Designing a small helical binder for a YCII-related domain-containing protein

This site asks a binder to cover greasy and polar surface at once. Strands bearing glycines and aromatic rings lie beside helices and histidine-bearing loops, so a binder must bury hydrophobic groups without stranding polar ones. All structures and outcomes here come from computation, and no affinity has been measured.

Target sequence: MTQYLLAVHHSEDDETPSPDEMQKAYRQVDEFNKELQASGAWVFAGGLHPPSSATVVRSQGGDVLTTDGPFAETKEQLGGFWIIEVADLDAALSWAGKASAACMGPVEVRPFQEEPDA

Starting binder, 92 residues: SLSKEELFERLFKELKYIKKNKKSIEEAKKIIKDAYEEFKNDPKKSKLTADIMIKEFYENYYDEFEDDGNEEKNDKIINKLLYRFMFVFLFQ

The two are predicted to dock like this:
């Protein structure tokens, strides 16, 4: 079993969805989350507050520097993610396809490192 | 306790469906301003989605959001705010 990150990004430059489109996504993701949980593949999921809530901290020369805002000023920012545990990449991509359909957007799939004692 | 979140959710529904009533828009803005003044100097103390949404609205949209007869503009402002928090709502 391997853990995978399924990440969703938010684009500030895209046309704002209608309220009905947003509500549809909420219902579809809720249904997807229930299916994922029932399968036993759910590890964690969470939505993030907007990038304006971010702080970047750097330790430089014994000093700590904090900067408001996201790590990089980009058009697309991490909005939320699932962590799932499945047998292999093919299983993760299958779940990612369902996640992408539910949230109506692209989902980035990245494997976690293997457990040291596996 | 929970009254702030319930109030904010109701305000968003009212702001989205505000019938052209000057009093309702100005009352909603006053509530948001008062809530913002309560939290502006202690951001670490507030971890609630409602508090962060109030801060975001006040800092970015408050002055543009007005009872000027431009209902489409005000609707777009509310939708932009909701979209900025879409992922919070996706995972609730």
């Amino acid at each position: 079993m391997t853990q995978y990150l399924l990440a969703v990004h938010h684009s500030e430059d895209d046309e704002t969805p209608s309220p009905d489109e947003m509500q549809k996504a909420y219902r579809q993701v809720d249904e997807f989350n229930k299916e994922l949980q029932a399968s036993g593949a759910w590890v964690f999921a969470g939505g993030l507050h907007p990038p304006s809530s971010a702080t970047v901290v750097r330790s430089q020369g014994g000093d700590v520097l904090t900067t408001d805002g996201p790590f990089a000023e980009t058009k697309e920012q991490l909005g939320g993610f699932w962590i799932i545990e499945v047998a292999d990449l093919d299983a993760a991509l299958s779940w990612a396809g369902k996640a992408s359909a539910a949230c109506m957007g692209p989902v980035e799939v990245r494997p976690f490192q293997e457990e040291p004692d596996a | 306790s929970l009254s702030k979140e319930e109030l904010f959710e109701r305000l968003f529904k009212e702001l989205k469906y505000i019938k052209k009533n000057k009093k309702s828009i100005e009352e909603a803005k006053k509530i948001i301003k008062d809530a913002y003044e309560e939290f502006k100097n202690d951001p670490k103390k507030s971890k609630l989605t409602a508090d962060i949404m109030i801060k975001e609205f006040y800092e970015n949209y408050y002055d543009e959001f007005e009872d000027d007869g431009n209902e489409e503009k005000n609707d777009k402002i509310i939708n932009k705010l909701l979209y900025r928090f879409m992922f919070v709502f996706l995972f609730q």

The binder starts with its fourth helix across the site and its third against target H49 and S52. Mutations always refer to the binder. Each variant is built from and compared with the best design so far, initially the starting binder.

K16R+K80I replaces lysines in helices 1 and 4 that graze target P19 and T16, respectively. The variant shows poorer predicted binding and is dropped. It has no reliable modelled placement, so its contacts cannot supply a reason.

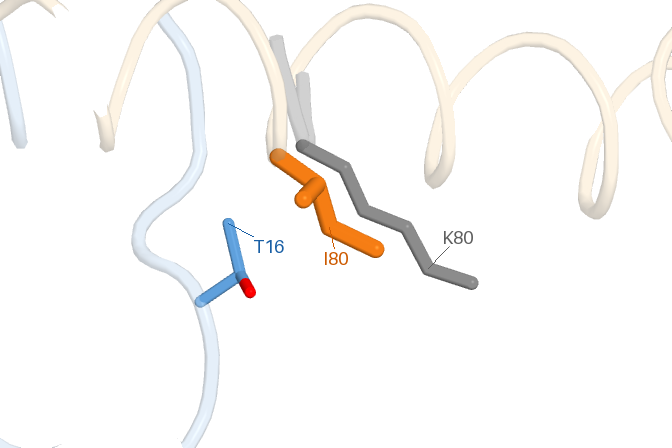
K80I near target T16, with the old side chain gray, the new one orange and target residues blue. The close-ups each come from a single predicted structure, whose polar contacts are dashed; the text counts only contacts that most of the models share.

K16E+K80A changes the same peripheral lysines, reversing one charge and removing the other. It is predicted to weaken binding greatly and is discarded. The placement is again uncertain. The lysines may matter more than their faint contacts suggest, though either could be responsible.

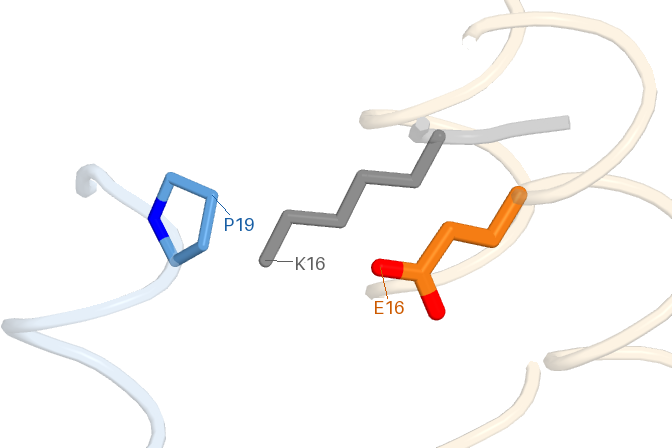
K16E near target P19, with the variant laid onto the earlier design's pose.

F8H+L90W alters a helix 1 phenylalanine with no steady target contact and a helix 4 leucine lying against target A25, Y26 and V29. Carrying both, the binder is expected to attach more firmly, and this becomes the best design so far. Binder H8 meets target M22 and hydrogen-bonds to Y26. Binder W90 covers target Y26, V29 and C103, with a backbone hydrogen bond to N33, while binder K4 gains a salt bridge to target D30. A polar ring that engages helix 1 and a larger ring that buries more surface could both help.

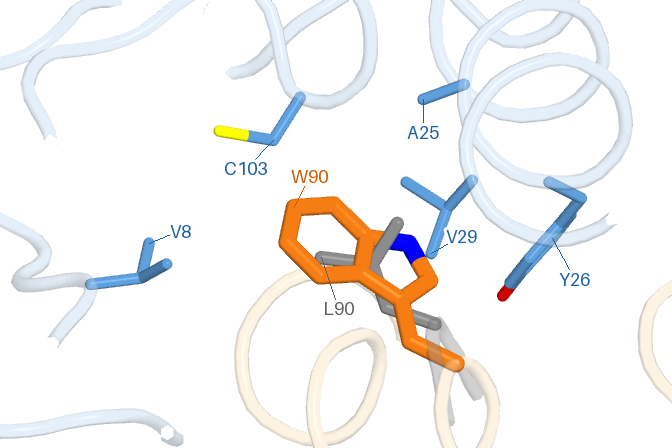
L90W among target V8, A25, Y26, V29 and C103.

F87M+F91Q removes two helix 4 rings, the first resting on target V8, H10 and G79, the second on A45, G46, G47 and W82. The variant is predicted to be by far the weaker binder and is set aside. No dependable pose emerges. Glycines leave strand backbone exposed, which flat rings probably cover better than flexible or polar chains.

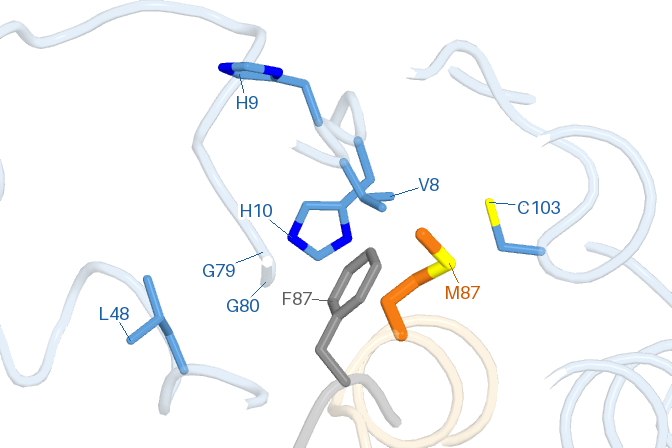
F87M near target V8, H9, H10 and G79.

E37F+F87Y changes a helix 2 glutamate without steady contacts and the ring on target V8, H10 and G79. Predicted binding moves upward, and both mutations are kept. Binder Y87 preserves those contacts and adds a hydrogen bond to target H10, which binder R84 now also touches. F37 has no lasting partner on the target, making the hydroxyl the likelier, though unproven, cause.

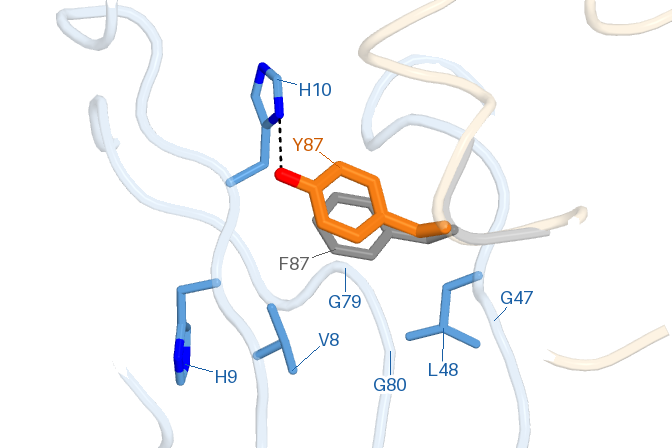
F87Y beside target V8, H9, H10 and G79.

E56F+K80Q replaces a helix 3 glutamate hydrogen-bonded to target S52 and the lysine skimming target T16. The computed verdict is unfavorable, so neither stays. Binder F56 lies against target P50 and S52, and binder Q80 against target T16. The added contact may not repay the lost hydrogen bond and lysine charge.

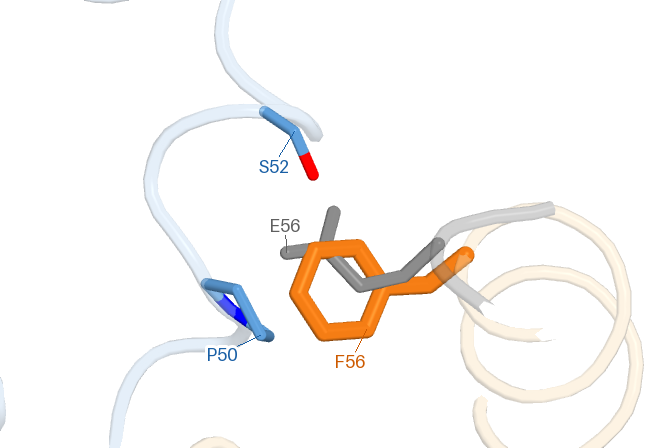
E56F next to target P50 and S52.

Y83L+R84Q changes helix 4 neighbors: the tyrosine spans target H10, T16, P17 and M22, and the arginine touches H10. The variant shows poorer modelled binding and is dropped. Binder L83 retains only target P17 and M22, while binder Q84 turns to target P50. Both leave target H10, suggesting that this patch needs side chains with more reach.

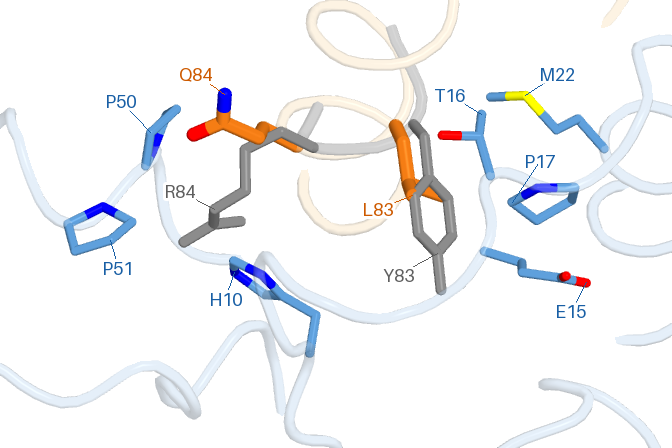
Y83L and R84Q with target H10, T16, P17, M22 and P50.

I52L+Y87W alters a helix 3 isoleucine against target H49 and S53, and the tyrosine that sits on target V8 and G79 and hydrogen-bonds to H10. The pair is predicted to weaken binding sharply and is discarded. Both new residues touch the same partners, but the hydrogen bond disappears. Tryptophan may be too bulky here, although the leucine could share the blame.

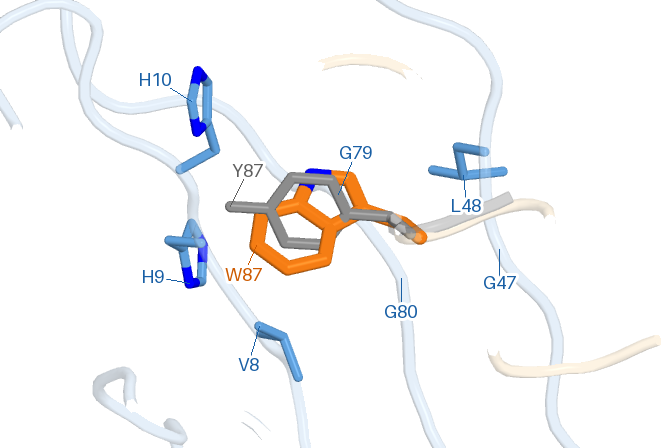
Y87W beside target V8, H9, H10 and G79.

K19R+K33Y replaces lysines in helices 1 and 2, neither in steady contact with the target. With these mutations the binder is expected to attach more firmly, and both carry forward. The new residues make no steady contact either, so the interface does not explain the gain.

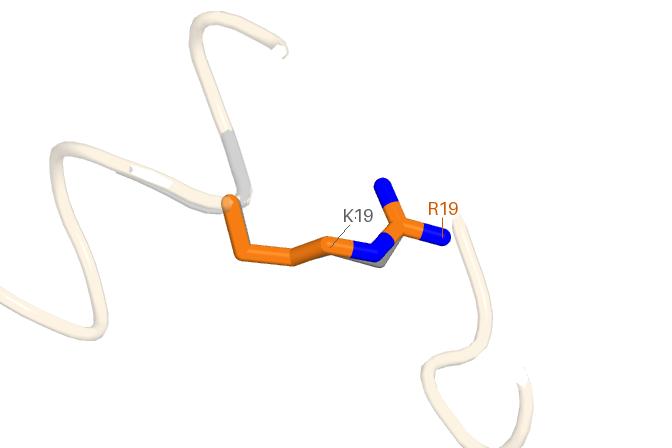
K19R, with no target residue close enough to be drawn.

I52S+F65M changes the isoleucine on target H49 and S53 and a loop phenylalanine lacking steady contacts. This variant is the stronger binder in the prediction and becomes the best design so far. Binder S52 hydrogen-bonds to target H49, binder K55 settles against target S52, and binder M65 has no steady partner. A small hydroxyl plausibly suits the histidine better than a branched hydrocarbon does.

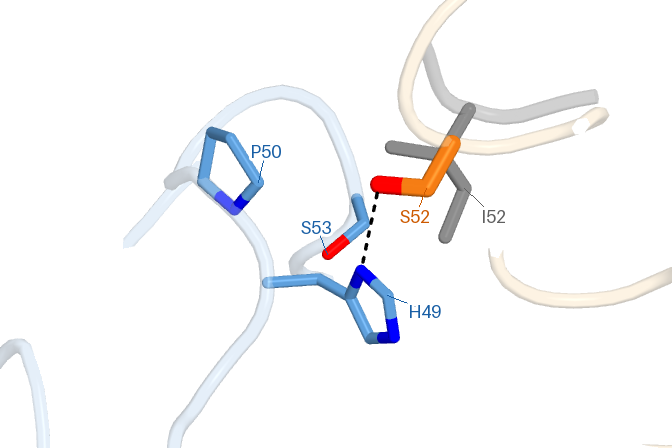
I52S near target H49, P50 and S53.

K55D+Y87F changes that helix 3 lysine on target S52, along with the tyrosine, which now touches target V8, H9, H10 and G79 without its earlier hydrogen bond. Predicted binding drops steeply, and the pair is rejected. Binder F87 keeps those neighbors, but D55 loses contact. Binder R84 also loses hydrogen bonds it had acquired to the backbone of target L48 and H49. The charge reversal, the missing hydroxyl or both may be costly.

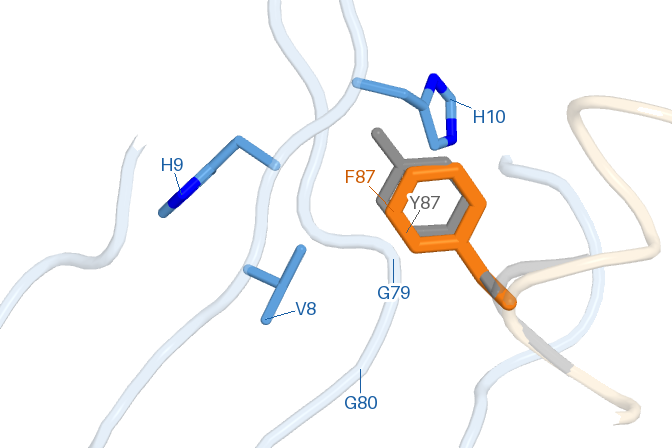
Y87F beside target V8, H9, H10 and G79.

K80S+Y87H replaces the lysine now brushing target E12 and T16, and the same tyrosine on the strands. The computed verdict is unfavorable, and the variant is dropped. Binder S80 only skims target T16, and binder H87 misses target H9. Binder R84 trades its backbone hydrogen bonds for one to target H10. A smaller, more polar ring may cover the strands less well.

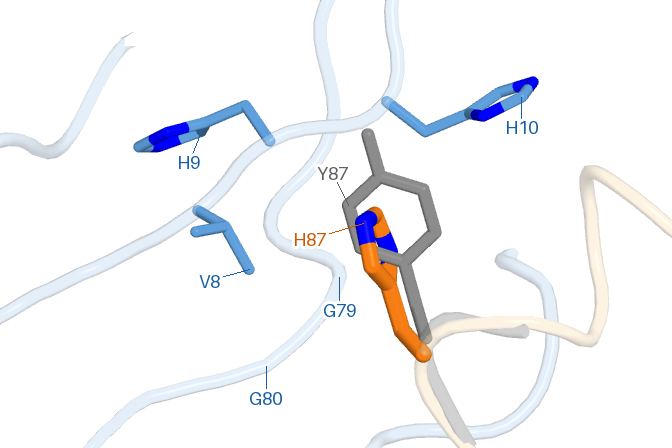
Y87H beside target V8, H9, H10 and G79.

E5Q+H8I alters helix 1, where the glutamate touches target Q23 and Y26, and the histidine touches M22 and hydrogen-bonds to Y26. The variant shows much poorer predicted binding and is discarded. Binder Q5 gains a backbone hydrogen bond with target Q23 but leaves Y26. Binder I8 touches only target Y26 and cannot hydrogen-bond through its side chain. A looser hold on target M22 and Y26 is a likely cause.

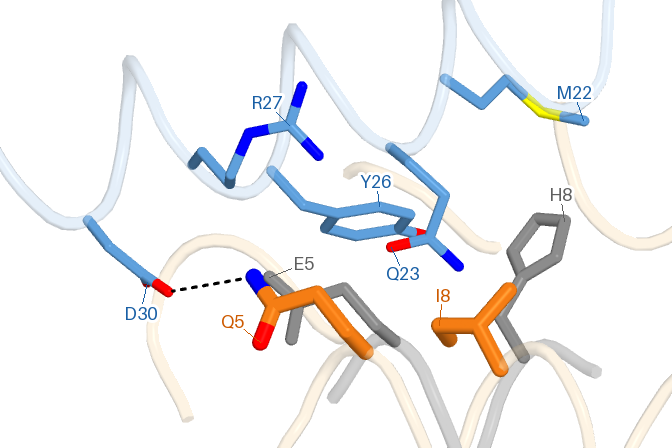
E5Q and H8I facing target M22, Q23 and Y26.

M86F+Y87F changes the helix 4 methionine on target M22 and Y26 and the tyrosine on target V8, H9, H10 and G79. It is predicted to weaken binding greatly and is not kept. Binder F86 adds target A25, F87 loses target H9, and R84 again loses its backbone hydrogen bonds. Both Y87F variants fare badly, which implicates the hydroxyl without isolating it.

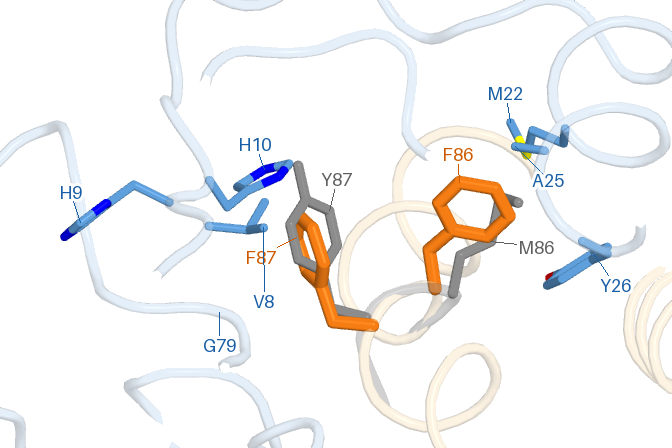
Y87F and M86F with target V8, H9, H10, M22, A25, Y26 and G79.

E9D+R84I replaces a helix 1 glutamate hydrogen-bonded to target Q23, and the arginine that touches target H10 and P50 and bonds to the L48 and H49 backbone. The binder is expected to attach about as firmly, so the best design so far stands. Binder D9 keeps its hydrogen bond, and binder I84 still touches target H10 and P50. The arginine's backbone bonds thus seem dispensable, and probably do not explain the earlier losses by themselves.

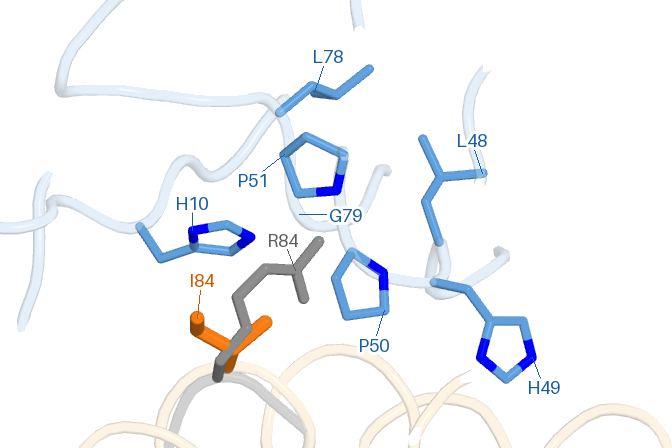
R84I near target H10, L48, H49 and P50.

Y87K+F91L replaces the tyrosine on target V8, H9, H10 and G79 and the phenylalanine on target A45, G46, G47, F81 and W82. The variant is a far weaker binder in the model and is rejected. The pose shifts: binder K87 retains only target V8 and H10, while binder L91 leaves the strands and just grazes target V29 and N33. The two rings probably seat helix 4.

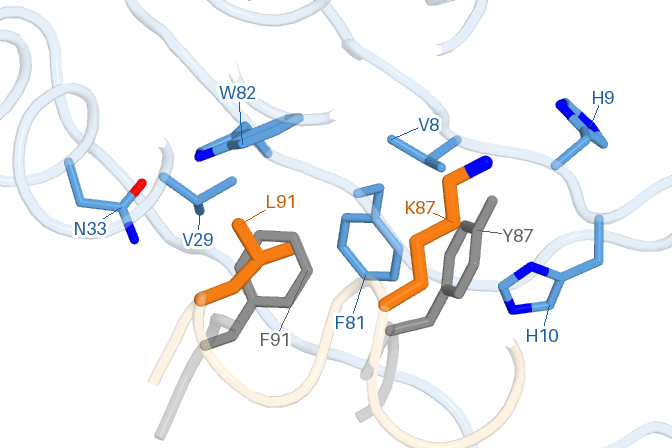
Y87K and F91L with target V8, H9, H10, V29, N33, F81 and W82.

The best design overall carries F8H+K19R+K33Y+E37F+I52S+F65M+F87Y+L90W. It has a confidently modelled interface and is predicted to bind far better than the start.

Final binder: SLSKEELHERLFKELKYIRKNKKSIEEAKKIIYDAYFEFKNDPKKSKLTADSMIKEFYENYYDEMEDDGNEEKNDKIINKLLYRFMYVFWFQ

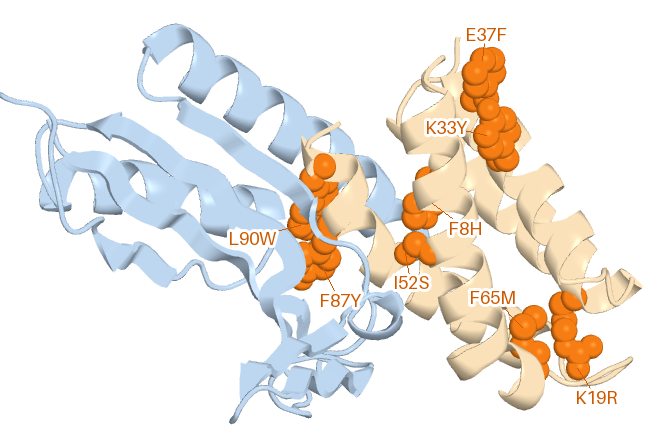
The final complex, with the target pale blue, the binder pale orange and side chains that differ from the start as orange spheres.

The predictions favor an aromatic fourth helix: binder Y87 and F91 on the target's strands, W90 against target Y26, V29 and C103, and Y83 reaching target H10 and its loop. Around these they favor polar partners, with binder H8 at target Y26, binder S52 at target H49, and binder K55 and E56 at target S52. Binder positions 9 and 84 appear tolerant of aspartate and isoleucine, respectively. The predictions disfavor removing the rings at binder 87 and 91, exchanging Y87 for another ring, making position 8 aliphatic or 55 acidic, and replacing K80. Because every mutation comes with a partner, these single-position preferences remain inferences.